A tyrosine on a strand of the target, a DUF4258 domain-containing protein from the endosymbiont GvMRE of Glomus versiforme, sits amid a patch of aromatic and charged side chains. A 79-residue minibinder meets this patch with its first helix and several loops.

Target sequence: MLKKKLPQKPTNLRPYPYSAIINKRWFTKLEVSPYYEKHNQEYLEALRKRGIKLTPKLTEKLITDDLIRKLAQKLDGEKVDSEGRYYYWTYYSFRVYWGVKAYRLVWCVADNEPHILGIMDCYRQSRFDKDN

Starting binder: QLTHEAPARAVPIKRKLKKLLGKDAVIKLYLSNDSNTVYVLYKGKLYSIEYEIDKEGVVTFKNIKEVESVPEGFFQVFN

All structures and binding outcomes here are computed, and none is measured. That tyrosine, target Y91, initially touches binder H4, P7 and F78. Each round alters the current lead, the best design so far.

## Round 1: F78K

F78K is predicted to be strongly destabilizing for binding and is dropped. Binder F78, in the C-terminal loop, rests against target E83, G84 and Y91, and its backbone hydrogen-bonds to that of R85. With lysine, the binder has no reliable modelled placement, suggesting that a flexible, charged chain cannot replace the ring.

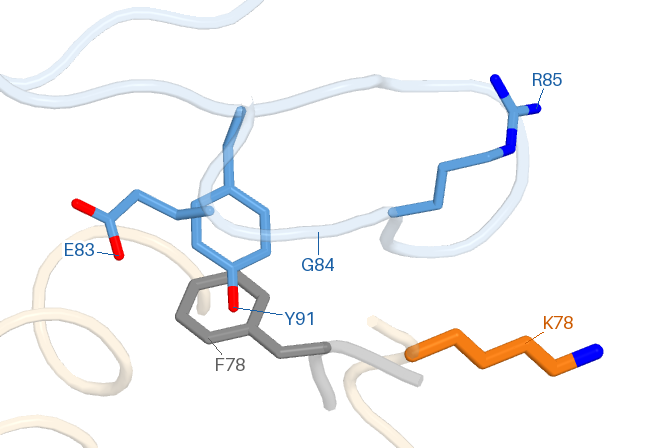
F78K near target E83, G84, R85 and Y91, with the old side chain gray, the new one orange and target residues blue. Dashes in these pictures mark polar contacts in a single prediction; a bond that most other predictions lack is treated as absent in the text.

## Round 2: P7V

P7V, in the first helix, is predicted to favor binding and becomes the current lead. Valine keeps proline's contacts with target Y86 and Y91 and may suit the helix better. The backbone hydrogen bond to Y86 shifts from binder T3 to L2, and binder Q1 engages target K5 and P7. Binder H4 loses target Y86, and A8 loosens from target Y35.

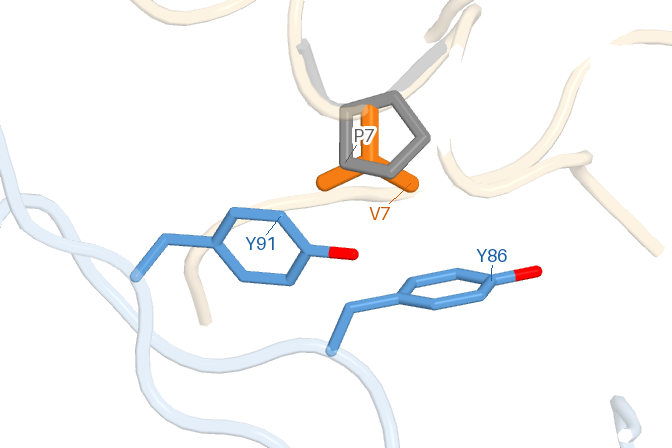
P7V beside target Y86 and Y91.

## Round 3: F78R

The F78R variant's affinity is estimated to be far below the current lead's, so phenylalanine stays. Again the binder cannot be placed with confidence. The ring's seat against target G84 and Y91 appears unsuited to a positive charge, despite nearby E83.

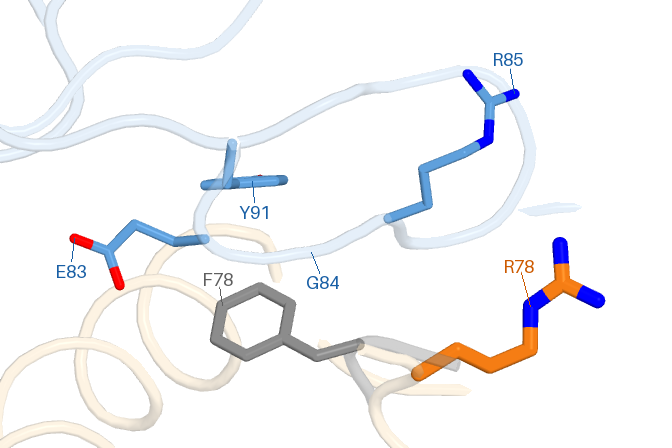
F78R near target E83, G84, R85 and Y91.

## Round 4: R9E, K55D, V58N, F78Y

Together, R9E, K55D, V58N and F78Y are predicted to be neutral for binding, and none is kept. Helix residue E9 gains a hydrogen bond to target Y35 and a salt bridge to K38. D55 still meets target H39 and Y43, and N58 only grazes S126. Y78 preserves the ring's contacts, while binder N79 adds a backbone hydrogen bond to target R85. The new bonds bring no net gain.

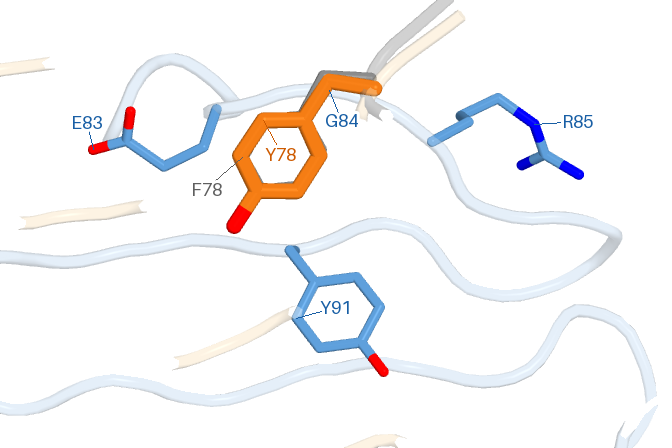
F78Y beside target E83, G84, R85 and Y91.

## Round 5: V11F

V11F, in the first helix, is predicted to disfavor binding strongly and is discarded. Phenylalanine keeps valine's contacts with target E83 and V106 and reaches Y91. However, binder Q1 and R15 lose hydrogen bonds to target K5 and D131, and binder K55 leaves H39. The ring is probably too bulky and displaces the helix.

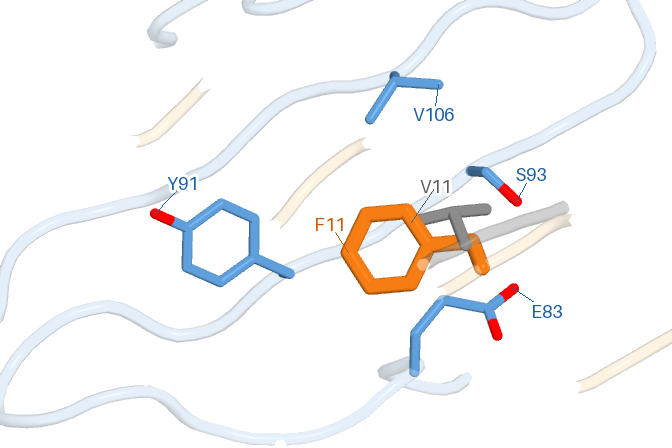
V11F among target E83, Y91, S93 and V106.

## Round 6: L2V

The L2V variant's estimated affinity is close to that of the current lead, which stands. Either residue in this loop touches target Y86 and hydrogen-bonds to it through the backbone, so side-chain length seems to matter little. Binder N79 gains its bond to target R85, while K55 loses H39.

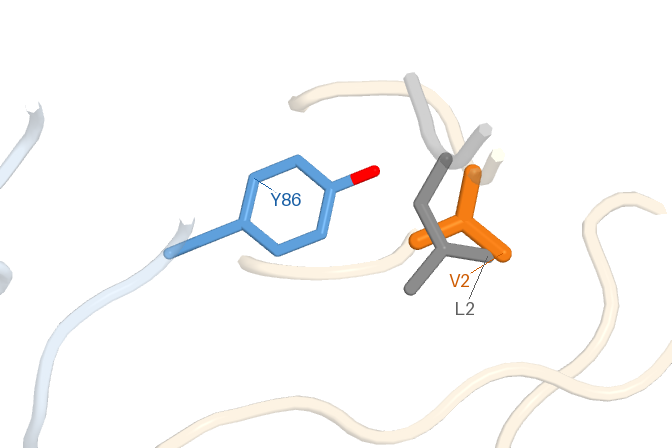
L2V beside target Y86.

## Round 7: K55Y

K55Y is predicted to be strongly stabilizing for binding and becomes the current lead. This loop residue faces a target helix, where lysine touches H39 and Y43. Tyrosine keeps both and adds E42, and its broad ring plausibly covers the helix surface better than a mobile chain does.

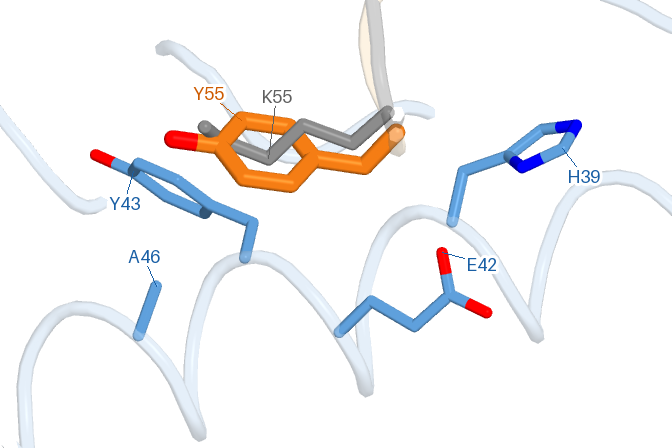
K55Y beside target H39, E42, Y43 and A46.

## Round 8: N36D

N36D has a neutral predicted influence on binding and is not adopted. Neither side chain at this loop position makes lasting contact with the target, so the new charge has no evident partner.

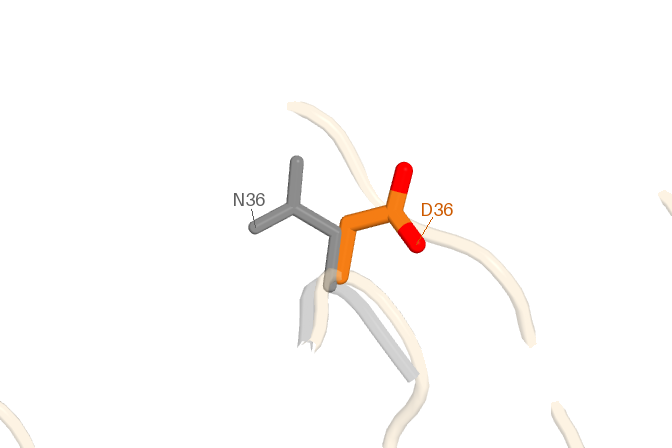
N36D, with no target residue close enough to draw.

## Round 9: T37I

With T37I, estimated affinity stays near that of the current lead, and threonine remains. The position lies on the binder's second strand, where neither residue engages the target.

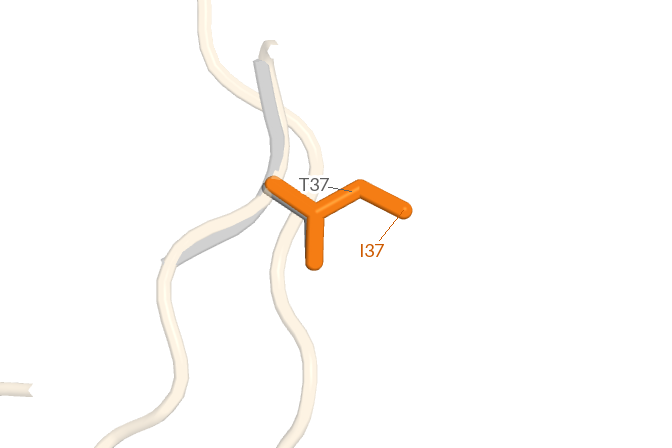
T37I, with no target residue near enough to show.

## Round 10: V7M, P12M, K14R, Q76E

The combination of V7M, P12M, K14R and Q76E is predicted to stabilize binding, and all four swaps enter the current lead. M7 retains target Y86 and Y91. M12 lies against target R104 and Y123, where proline only brushed Y123. R14 keeps lysine's salt bridge and hydrogen bond to target E83 and nestles closer, while loop residue 76 stays marginal to Y86.

Binder R15, K19 and I53 also gain packing with target E83, D131 and Y123, respectively. A closer fit along the helix may explain the gain, but no single swap can be credited.

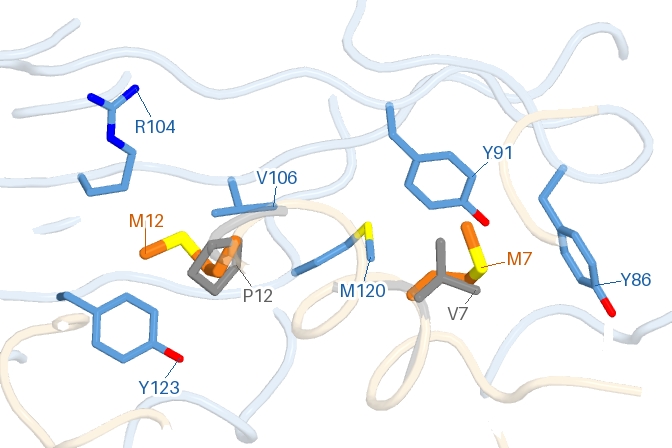
V7M and P12M near target Y86, Y91, R104, V106, M120 and Y123.

## Round 11: M12P, R15K, K19Y, E56Q

M12P, R15K, K19Y and E56Q together are predicted to disfavor binding and are dropped. Proline gives up most of methionine's contact with target R104 and Y123. K15 keeps the E83 salt bridge but loses the hydrogen bond to target N132. Y19 touches target K130 and D131 without lysine's salt bridge, and Q56 trades a salt bridge with K61 for contact with R124. Binder R14 and I53 also lose interactions, so the cause may be shared.

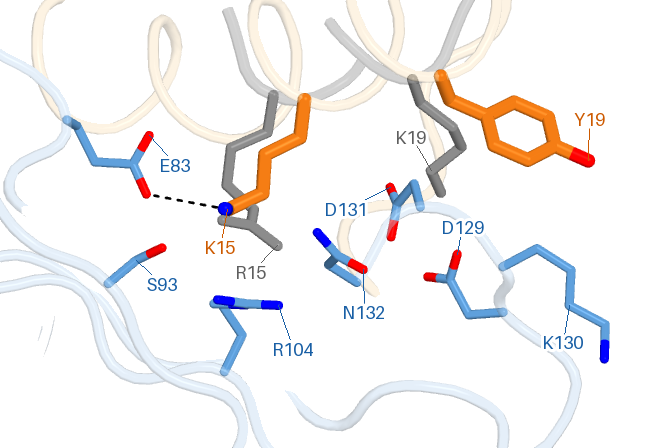
R15K and K19Y near target E83, R104, K130, D131 and N132.

## Round 12: L2I, E5Q, A8M, R14N

Estimated affinity falls far below the current lead's with L2I, E5Q, A8M and R14N, and none is retained. I2 and Q5 preserve contacts with target Y86 and Y35. M8 presses against target Y35, Y91, V106, M120 and D121, where alanine made little contact, while N14 forfeits arginine's bonds to E83. Binder Q1, M12 and K19 lose interactions too. Crowding at position 8 and the missing charge at 14 are both plausible causes.

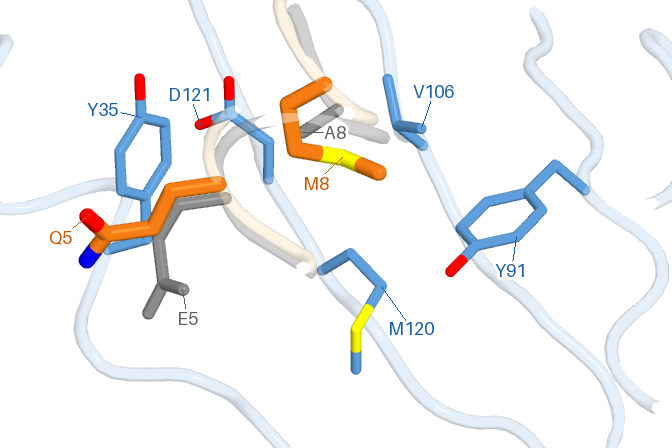
A8M and E5Q near target Y35, Y91, V106, M120 and D121.

## Round 13: E5M, I53V, E56S, N79L

The set E5M, I53V, E56S and N79L is predicted to be strongly destabilizing for binding and is discarded. M5 still meets target Y35, but the shorter V53, on the third strand, no longer reaches Y123. S56 loses the K61 salt bridge, and L79 loses the backbone bond to R85. Binder M12 and Y55 also slip from target R104 and H39, suggesting a general loosening.

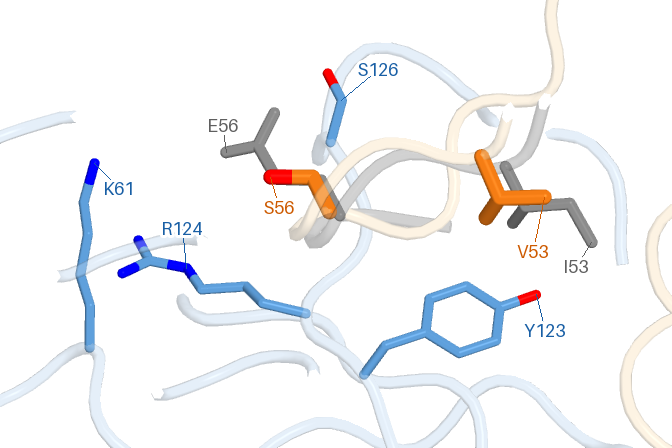
E56S and I53V near target K61, Y123, R124 and S126.

## Round 14: F78Q

F78Q is predicted to disfavor binding and is not kept. Glutamine touches target R85 and holds the backbone bond to it, but abandons E83, G84 and Y91. Binder R14 loses its E83 salt bridge, and N79 its bond to R85. Since an uncharged replacement also suffers, the ring itself appears to matter.

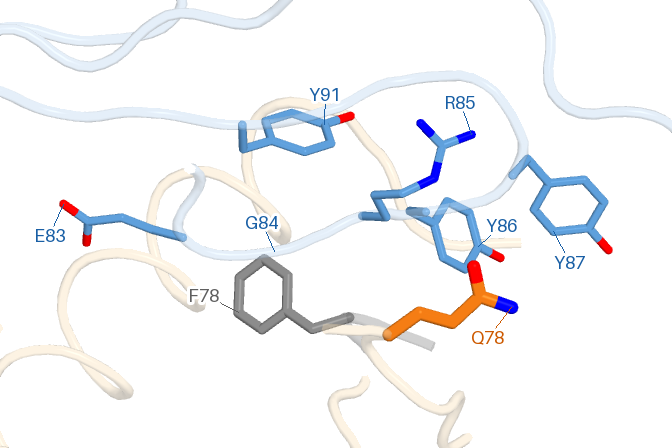
F78Q near target E83, G84, R85 and Y91.

## Round 15: E56L

The E56L variant's estimated affinity is close to that of the current lead, which is unchanged. Leucine loses the salt bridge to target K61 and only skims Y123, R124 and Q125. That loop salt bridge seems to contribute little.

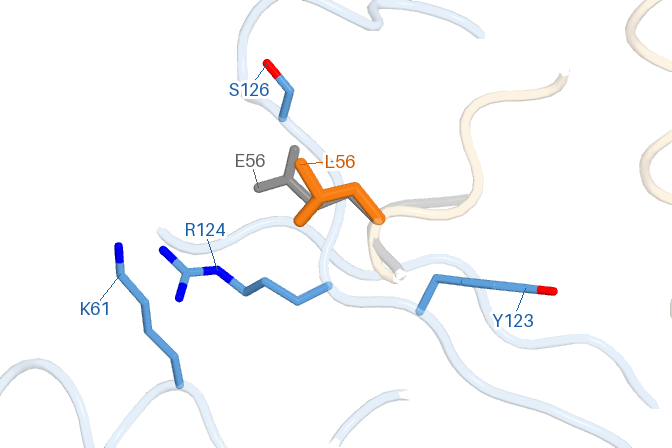
E56L near target K61, Y123, R124 and S126.

## Round 16: Q1T, M12Y, R14H, F78W

Q1T, M12Y, R14H and F78W are jointly predicted to destabilize binding, and none is carried forward. T1 extends its contacts to target K4 and L6. Y12 leaves target R104 but keeps Y123, meets V106 and hydrogen-bonds to D121. W78 retains the ring contacts without the backbone bond to R85, and binder N79 gains target Y86 and Y87.

H14 scarcely reaches target E83, and binder K19 loses its salt bridge to D131. The lost bonds may outweigh the new contacts, though no swap is isolated.

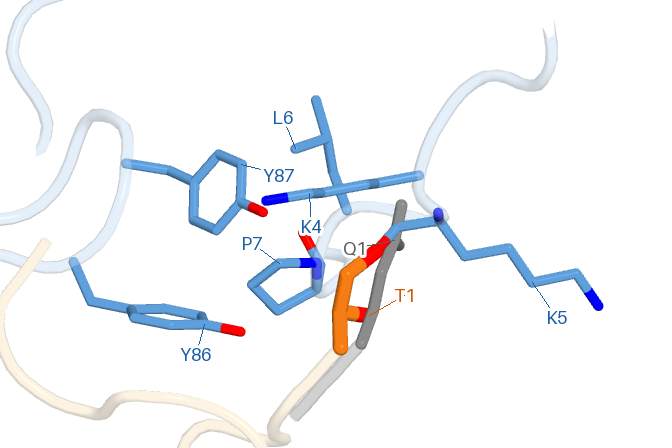
Q1T near target K4, K5, L6, P7, Y86 and Y87.

## Round 17: E56S

E56S alone has a neutral predicted influence on binding and is not adopted. Serine gives up the salt bridge to target K61, and binder K19 loses its own to D131, at no apparent cost. The drop in round 13 therefore probably arises from the other swaps or their combination.

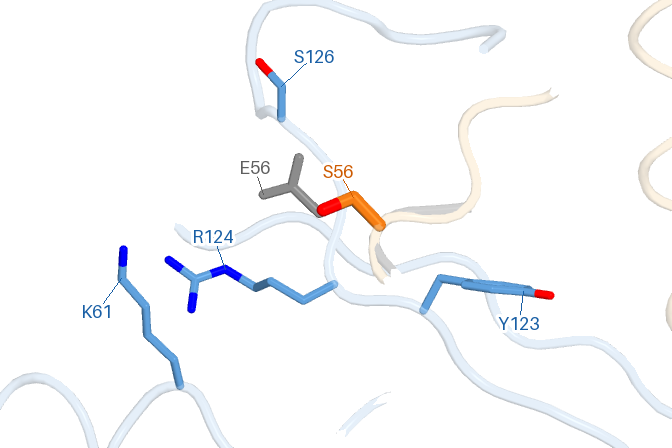
E56S near target K61, Y123, R124 and S126.

## What the target favors

The best design comes from round 10 and differs from the start by P7M, P12M, K14R, K55Y and Q76E. Its modelled interface is confident, and its predicted binding is far better than the start's.

Final binder: QLTHEAMARAVMIRRKLKKLLGKDAVIKLYLSNDSNTVYVLYKGKLYSIEYEIDYEGVVTFKNIKEVESVPEGFFEVFN

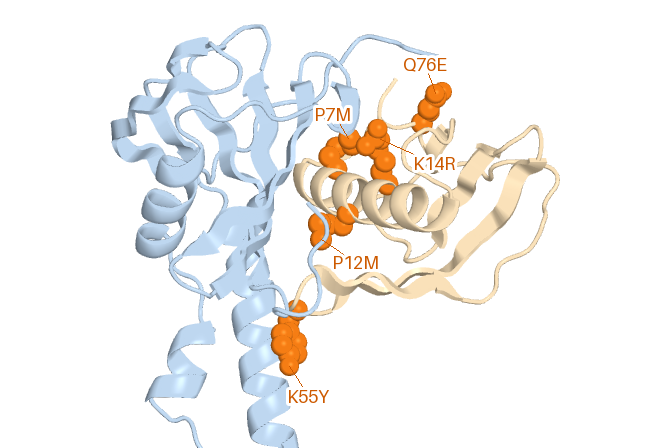
The final complex, with the target pale blue, the binder pale orange and side chains that differ from the start as orange spheres.

The predictions favor aromatic rings in two binder loops: F78 against target E83, G84 and Y91, and Y55 against H39, E42 and Y43. Along the first helix, they favor valine or methionine at 7 against target Y86 and Y91, and a compact valine at 11 against V106. Binder H4, never varied, hydrogen-bonds to target Y91.

Evidence from grouped swaps is less certain, but supports M12 and I53 against target Y123 and positive residues at 14 and 15 facing E83. Binder positions 2, 36, 37 and 56 tolerate the single swaps tried. The predictions argue against lysine, arginine or glutamine at 78, a bulky ring at 11 and, more tentatively, added contacts that come at the expense of the bonds to target E83.